# Designing a minibinder for an acyl carrier protein

This site poses a problem of mixed chemistry: leucine, valine and methionine side chains lie among acidic residues on a largely helical surface. A binder must cover the greasy parts while accommodating the charges beside them. The target is an acyl carrier protein from Paludisphaera, and the binder is a 94-residue helical miniprotein.

Target sequence: MIQSKTAANDFDGAMSAVSELIRTVSEKARTKVITPGTLLLEDLALDSLDMVRVVMLIEDRYGVSLDLDVVAEMKSVDDVARSLVQQSRSAA

Starting binder: SRRERLRELRRRIGGESLAEVLGKGNKKILKKVLDKLRRIYRNAPDHSIEAIEEELEDILDSLPGVSEEFRIYIEVLMDYVVDMAEEKKERAAA

Backbone model:
Amino acid sequence: MIQSKTAANDFDGAMSAVSELIRTVSEKARTKVITPGTLLLEDLALDSLDMVRVVMLIEDRYGVSLDLDVVAEMKSVDDVARSLVQQSRSAA
Amino acid sequence: SRRERLRELRRRIGGESLAEVLGKGNKKILKKVLDKLRRIYRNAPDHSIEAIEEELEDILDSLPGVSEEFRIYIEVLMDYVVDMAEEKKERAAA
């Protein structure tokens, strides 16, 4: 099965991309509704190992580089999506 | 055994946020290791799994004097990198 890559140049696309990759990494997150306000640790239980894997998947799929200090300060899914939008526009 | 110890330590380590791990005083070392792991994963289709494992072992052997707990945290990350690299290589071959 061939899956098309989700564009990440705008917020809605980035939200879809981040949500997909979170569900790839976390089985617990697969049954949850993910919205921009969903909390990474408190709602999705994403620990440091999960977050590193999500970041690596994002960087590889979208050709971006995320600053680990910035990633460490992220609280909600929209924080990740906004960073992806910003880095995707910069890499253009 | 090392595998049993890694599973035990994974349970203890797996609960901390990235901010908590980075705040434990090994931040510079962790960031350097993570940069290398990211490059290995990005370039994984170009190398055999054996070559990847050898490079990971070299990184592990060059760690400065870090705690056993931190060293095992890195080993768990490396296990994930091998698993992710295997999956990525299978997709690239399809």

Every structure and outcome here comes from comparing computed models, with nothing measured. Each design modifies the best design so far and is judged against it. Residues are the binder's unless assigned to the target.

## Design 1

Q: Tyr80, in helix 5, rests against target Leu49 and Arg53. What does Tyr80Trp do?

A: The change is predicted to be harmful. Tryptophan keeps Arg53 but loses Leu49, so the larger ring probably fits less well.

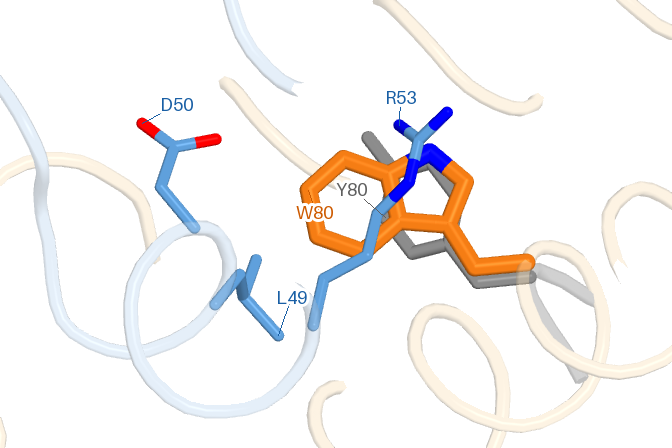
Tyr80Trp beside target Leu49 and Arg53, with the old side chain gray, the new one orange and target residues blue. The close-ups each come from a single predicted structure, whose polar contacts are dashed; a bond that most other predictions lack is treated as absent in the text.

## Design 2

Q: Leu18 touches target Ser48, Val71 and Ala72, Val76 touches target Leu49, and Lys88 pairs with target Asp60. What follows from Leu18Phe, Val76Met and Lys88Thr?

A: This design is much less likely to bind, by the model. Phe18 adds target Val52 and Leu68, and Met76 keeps its contact, but Thr88 loses the salt bridge. That loss or crowding may be responsible.

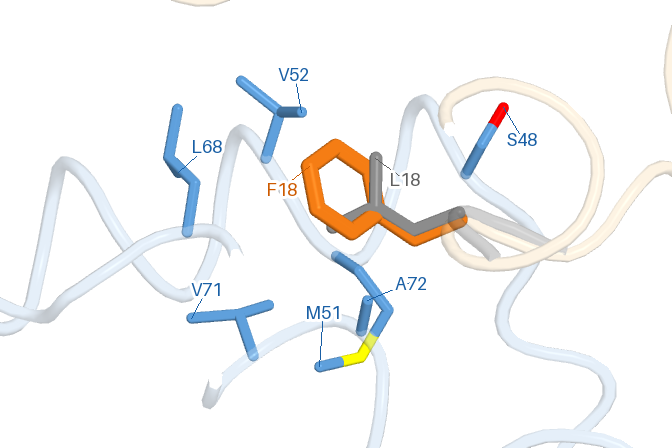
Leu18Phe among target Ser48, Val52, Leu68, Val71 and Ala72.

## Design 3

Q: Leu34, in helix 3, meets target Val52 and Leu68. How does Leu34Met fare?

A: It is predicted to be helpful, and this becomes the best design so far. Methionine keeps both contacts and reaches target Met56, while Lys31 gains a salt bridge to target Asp67. The longer, flexible chain probably covers the hydrophobic patch better.

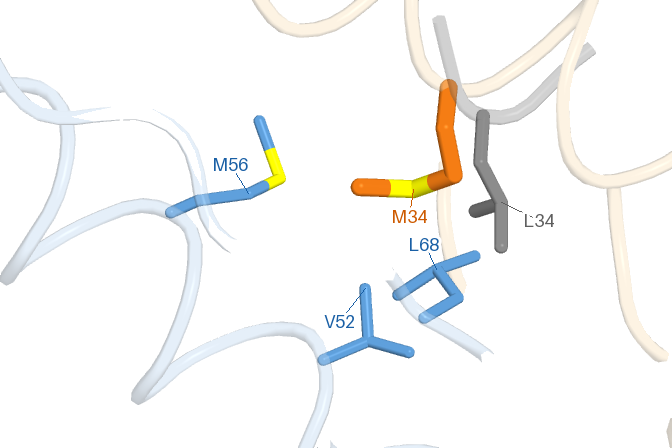
Leu34Met with target Val52, Met56 and Leu68.

## Design 4

Q: Met78, in helix 5, has no stable contact with the target. Does Met78Phe matter?

A: The change is predicted to be harmless but is not kept. Ile13 picks up target Leu49, while Phe78 stays off the interface, which likely explains the tolerance.

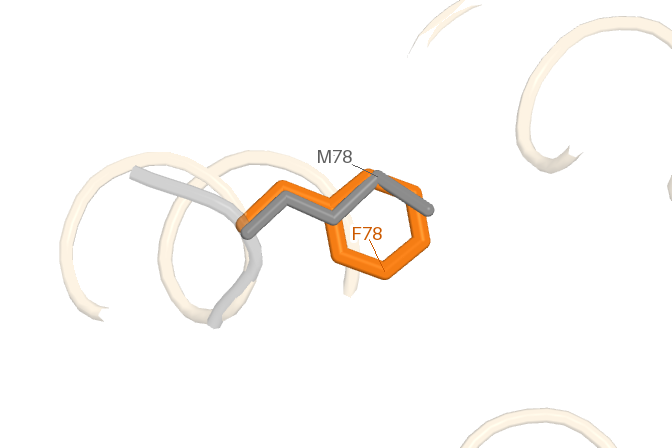
Met78Phe, with no target residue near enough to draw.

## Design 5

Q: Leu37, in helix 3, only grazes target Met56. What about Leu37Ala?

A: By the model, binding is about as likely, and leucine stays. Alanine's contact is equally faint, suggesting this position contributes little.

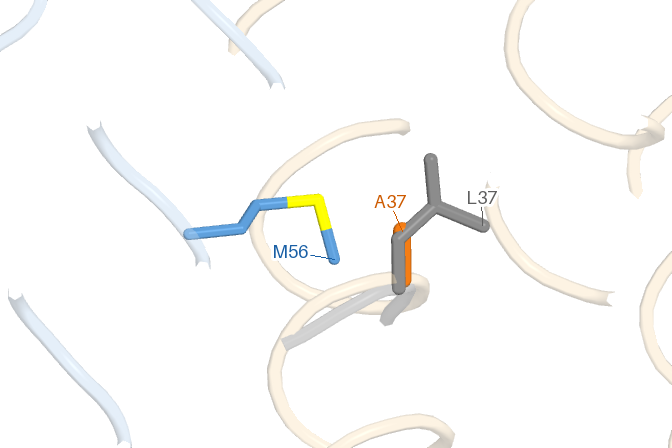
Leu37Ala near target Met56.

## Design 6

Q: Lys88, in helix 5, forms a salt bridge with target Asp60. What does Lys88Asp do?

A: The model makes this design less likely to bind. Two negative charges now sit close together, presumably replacing attraction with repulsion.

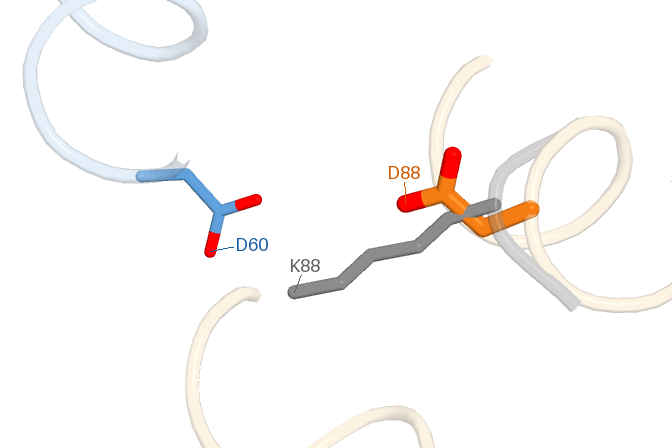
Lys88Asp beside target Asp60.

## Design 7

Q: Leu77, in helix 5, lies against target Leu49 and Val52. How does Leu77Ser fare?

A: It is predicted to be very harmful. Serine loses Val52, the binder shifts, and Glu16 loses its backbone hydrogen bond to target Ser48. A new salt bridge from Arg91 to target Asp60 does not compensate. Leucine's hydrophobic bulk probably anchors the pose.

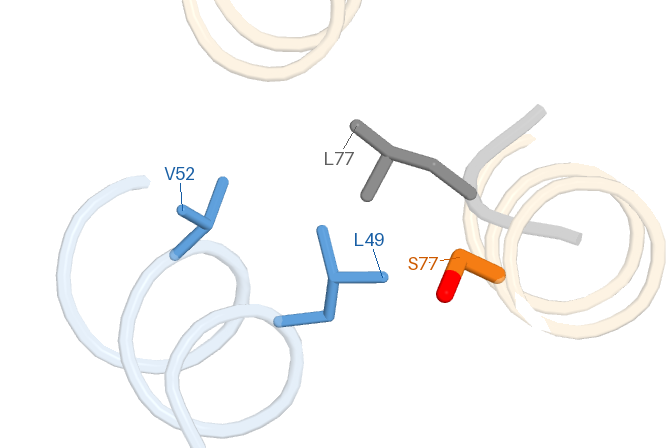
Leu77Ser with target Leu49 and Val52.

## Design 8

Q: Leu18, in helix 2, sits among target Ser48, Val71 and Ala72. What happens with Leu18Asn?

A: Binding becomes far less likely, by the model. Asparagine loses Val71, and its polar amide probably suits this greasy hollow poorly despite its similar size.

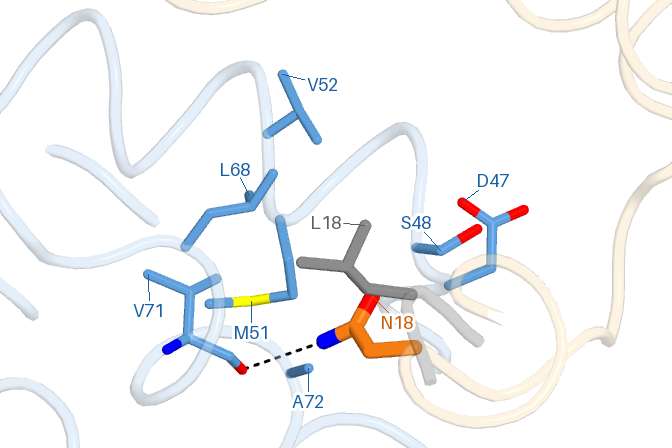
Leu18Asn among target Ser48, Val71 and Ala72.

## Design 9

Q: Leu18 occupies that hollow, Lys27 pairs with target Asp69, and Leu30 touches target Leu68. What do Leu18Ser, Lys27Gln and Leu30Val do?

A: Together they are predicted to be very harmful. Ser18 retains only target Ala72, while Gln27 and Val30 lose their partners. Design 8 makes the polar residue at 18 a suspect, though the effects are not separated here.

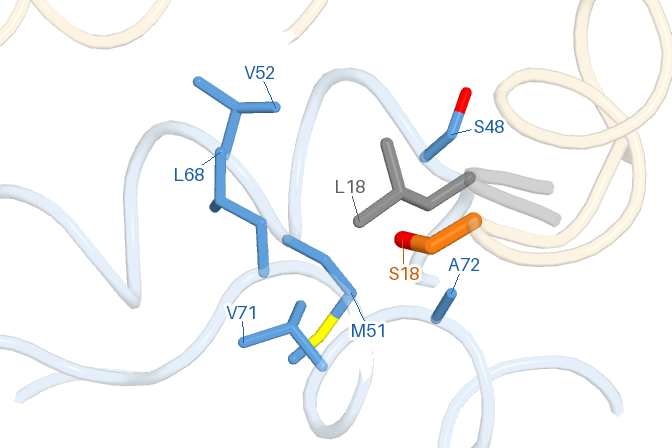
Leu18Ser near target Ser48, Val71 and Ala72.

## Design 10

Q: In helix 3, Lys31 contacts target Asp67, Leu68 and Asp69; Arg38 bonds to target Glu59 and the Leu66 backbone; and Tyr41 covers target Met56, Leu57 and Asp60. What follows from Lys31Tyr, Arg38Trp and Tyr41Asp?

A: This design is far less likely to bind, by the model, which cannot place it reliably. New contacts are therefore unknown. Removing two positive charges and adding a negative one plausibly clashes with the acidic surface.

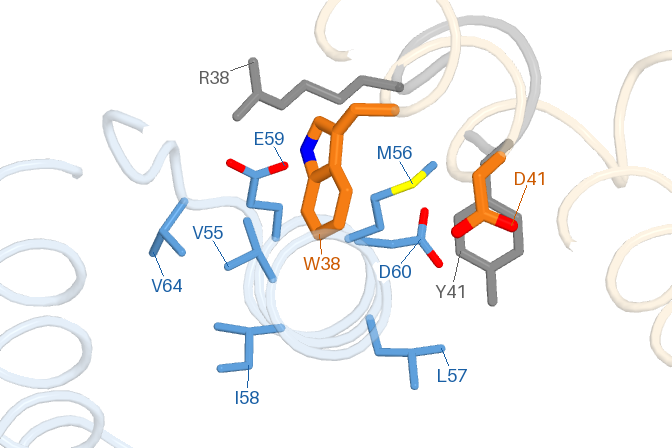
Arg38Trp and Tyr41Asp laid onto the earlier pose, near target Met56, Leu57, Glu59 and Asp60.

## Design 11

Q: Lys31 bridges target Asp67 and Asp69 and touches target Leu68. What does Lys31Asn do?

A: It is predicted to be harmless and is not adopted. Asparagine loses both salt bridges and just brushes Leu68. Water may compete for these charges, making the pairs worth little.

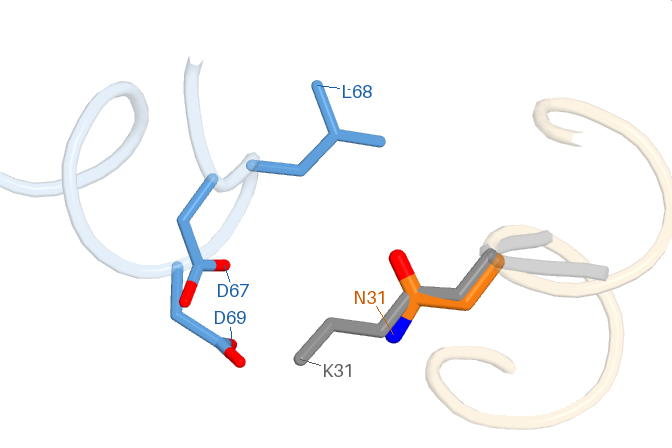
Lys31Asn beside target Asp67, Leu68 and Asp69.

## Design 12

Q: Lys27, in helix 3, pairs with target Asp69. How does Lys27Asn fare?

A: The modelled likelihood of binding is about the same, and lysine stays. The salt bridge disappears, as does that of Lys31 to target Asp67, again suggesting these pairs are dispensable.

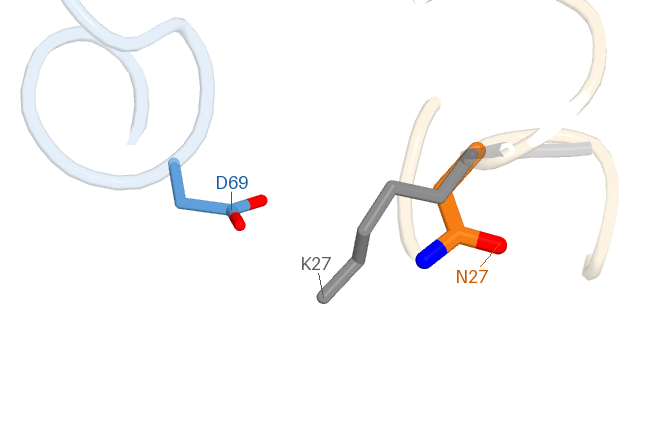
Lys27Asn near target Asp69.

## Design 13

Q: Ala19 skims target Ala72, Tyr73 hydrogen-bonds to target Ser48, and both Tyr73 and Val76 touch target Leu49. What do Ala19Lys, Tyr73Trp and Val76Thr do?

A: The result is more likely to bind, by the model, and becomes the best design so far. Lys19 lies against Ala72 and forms a salt bridge with target Glu73. Trp73 keeps tyrosine's contacts and adds target Val52, Thr76 retains Leu49, and Glu16 gains another hydrogen bond to Ser48. The added packing and charge pairing may both help, but no change can be credited alone.

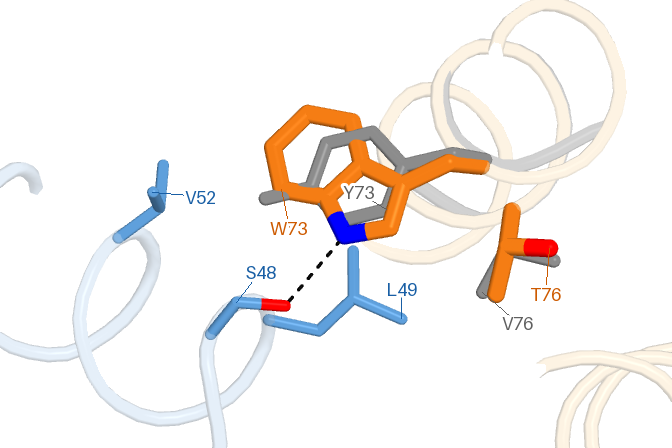
Tyr73Trp and Val76Thr with target Ser48, Leu49 and Val52.

## Design 14

Q: Arg38 forms a salt bridge with target Glu59 and a hydrogen bond to the target's Leu66 backbone. What about Arg38Met?

A: The change is predicted to be harmless and is not carried forward. Methionine lies along target Met56, Glu59 and Asp60, while Arg42 bonds to the target's backbone at Glu59 and Val64. These contacts may offset the lost ones.

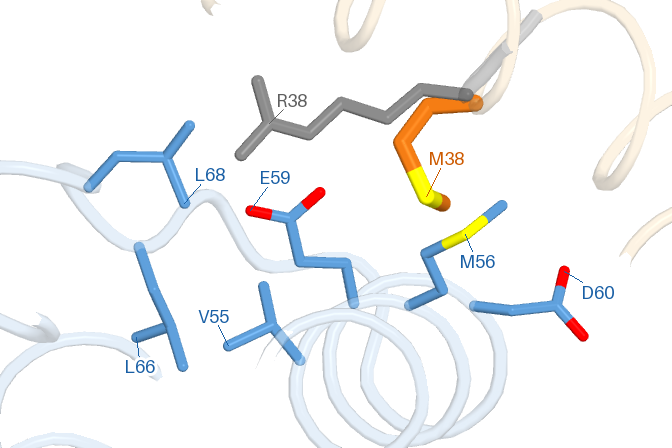
Arg38Met with target Met56, Glu59, Asp60 and Leu66.

## Design 15

Q: Glu16, in a loop, hydrogen-bonds to target Ser48, Lys19 contacts target Ala72 and Glu73, and Leu30 touches target Leu68. How do Glu16Trp, Lys19Leu and Leu30Arg fare?

A: The combination is predicted to be harmful. Trp16 keeps only the backbone-to-backbone bond, Leu19 loses Glu73, and Arg30 trades Leu68 for a salt bridge to target Asp69. Arg10 also loses its salt bridges to target Asp47 and Asp50. The losses apparently outweigh the new pair.

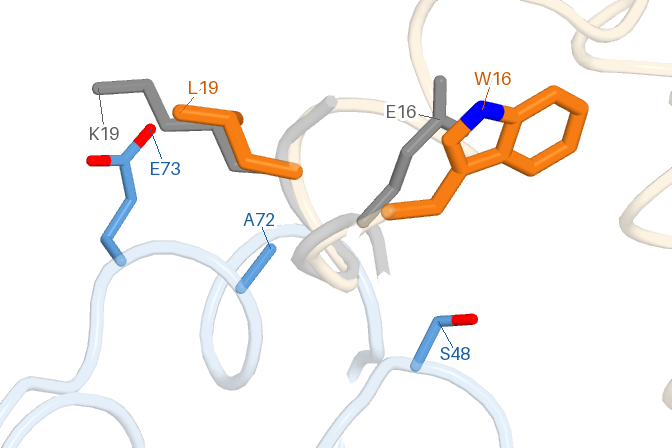
Lys19Leu and Glu16Trp near target Ser48, Ala72 and Glu73.

## Design 16

Q: Arg10, in helix 1, pairs with target Asp47 and Asp50, Leu18 fills its hollow, and Arg38 pairs with target Glu59. What follows from Arg10Thr, Leu18Phe and Arg38Asn?

A: By the model, binding is less likely. Thr10 touches only target Leu49, Phe18 again adds target Val52 and Leu68, and Asn38 makes just a hydrogen bond to Glu59. Met34 and Tyr41 both lose target Met56. The missing salt bridges or packing could be to blame.

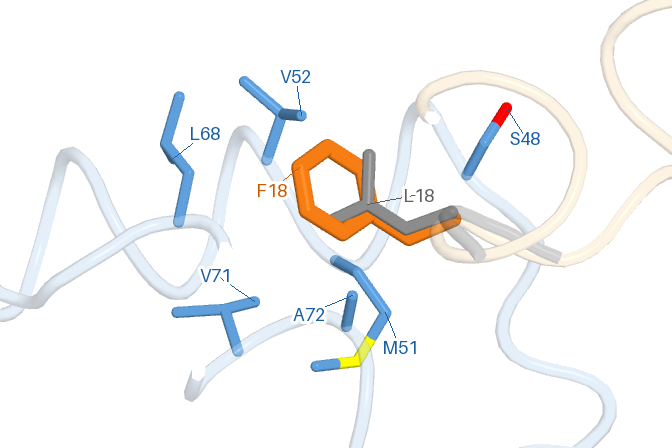
Leu18Phe with target Val52, Leu68, Val71 and Ala72.

## Design 17

Q: Gly14 grazes target Asp47, Lys31 bridges target Asp67 and Asp69, and Met84 touches target Leu57. What do Gly14His, Lys31Asp and Met84Val do?

A: They are predicted to be very harmful as a set. His14 remains marginal, Asp31 and Val84 lose their partners, and Met34 and Leu77 each lose a hydrophobic contact. Since asparagine is tolerated at 31, acid repulsion or weakened packing seems likelier to blame than the lost salt bridges.

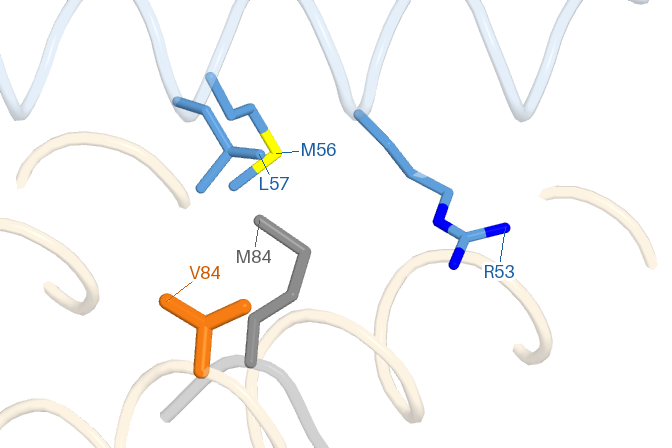
Met84Val near target Arg53, Met56 and Leu57.

## Design 18

Q: Ser17 brushes target Leu41 and Ser48, Lys27 pairs with target Asp69, and Tyr80 touches target Leu49 and Arg53. How do Ser17Thr, Lys27Arg and Tyr80Val fare?

A: This design is less likely to bind, by the model. Thr17 settles against Leu41 and Arg27 keeps the salt bridge, but Val80 loses Leu49. That echoes design 1 and may explain the decline, though the change is not isolated.

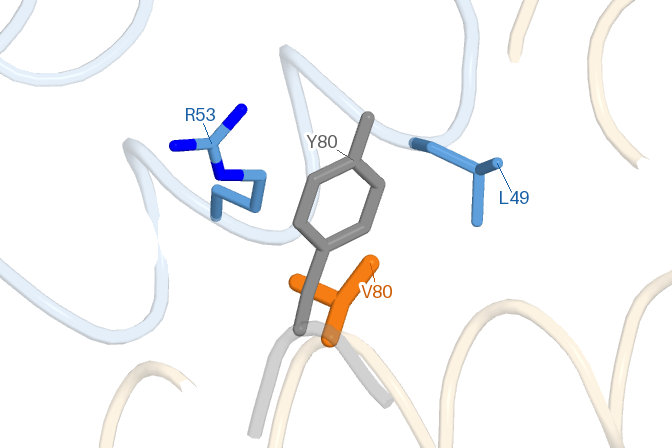
Tyr80Val with target Leu49 and Arg53.

## What this target wants

The best design overall is design 13, carrying Ala19Lys, Leu34Met, Tyr73Trp and Val76Thr. It is predicted to bind better than the start, with a confidently modelled interface.

Final binder: SRRERLRELRRRIGGESLKEVLGKGNKKILKKVMDKLRRIYRNAPDHSIEAIEEELEDILDSLPGVSEEFRIWIETLMDYVVDMAEEKKERAAA

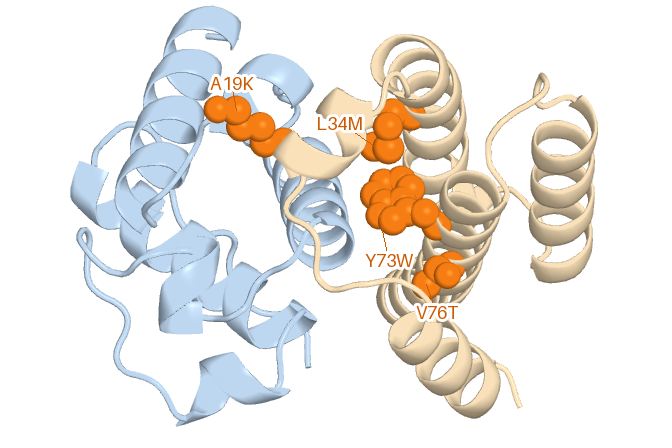
The final complex, with the target pale blue, the binder pale orange and side chains differing from the start as orange spheres.

The predictions favor a closely fitted hydrophobic center: Leu18 against target Val71 and Ala72, Met34 across target Val52, Met56 and Leu68, Leu77 on target Leu49 and Val52, and Tyr80 reaching target Leu49. Trp73, Thr76 and Lys19 are favored as a group. Tyr41 and Met84 cover target Leu57, though neither is tested alone.

Around that center, the predictions favor positive charge at 88, facing target Asp60, and possibly at 10 and 19. Positions 27, 31 and 38 each tolerate a suitable neutral residue, and 37 and 78 appear permissive. They disfavor polar side chains at 18 and 77, acids facing the target's acids, and added bulk that fits poorly, as with tryptophan at 80.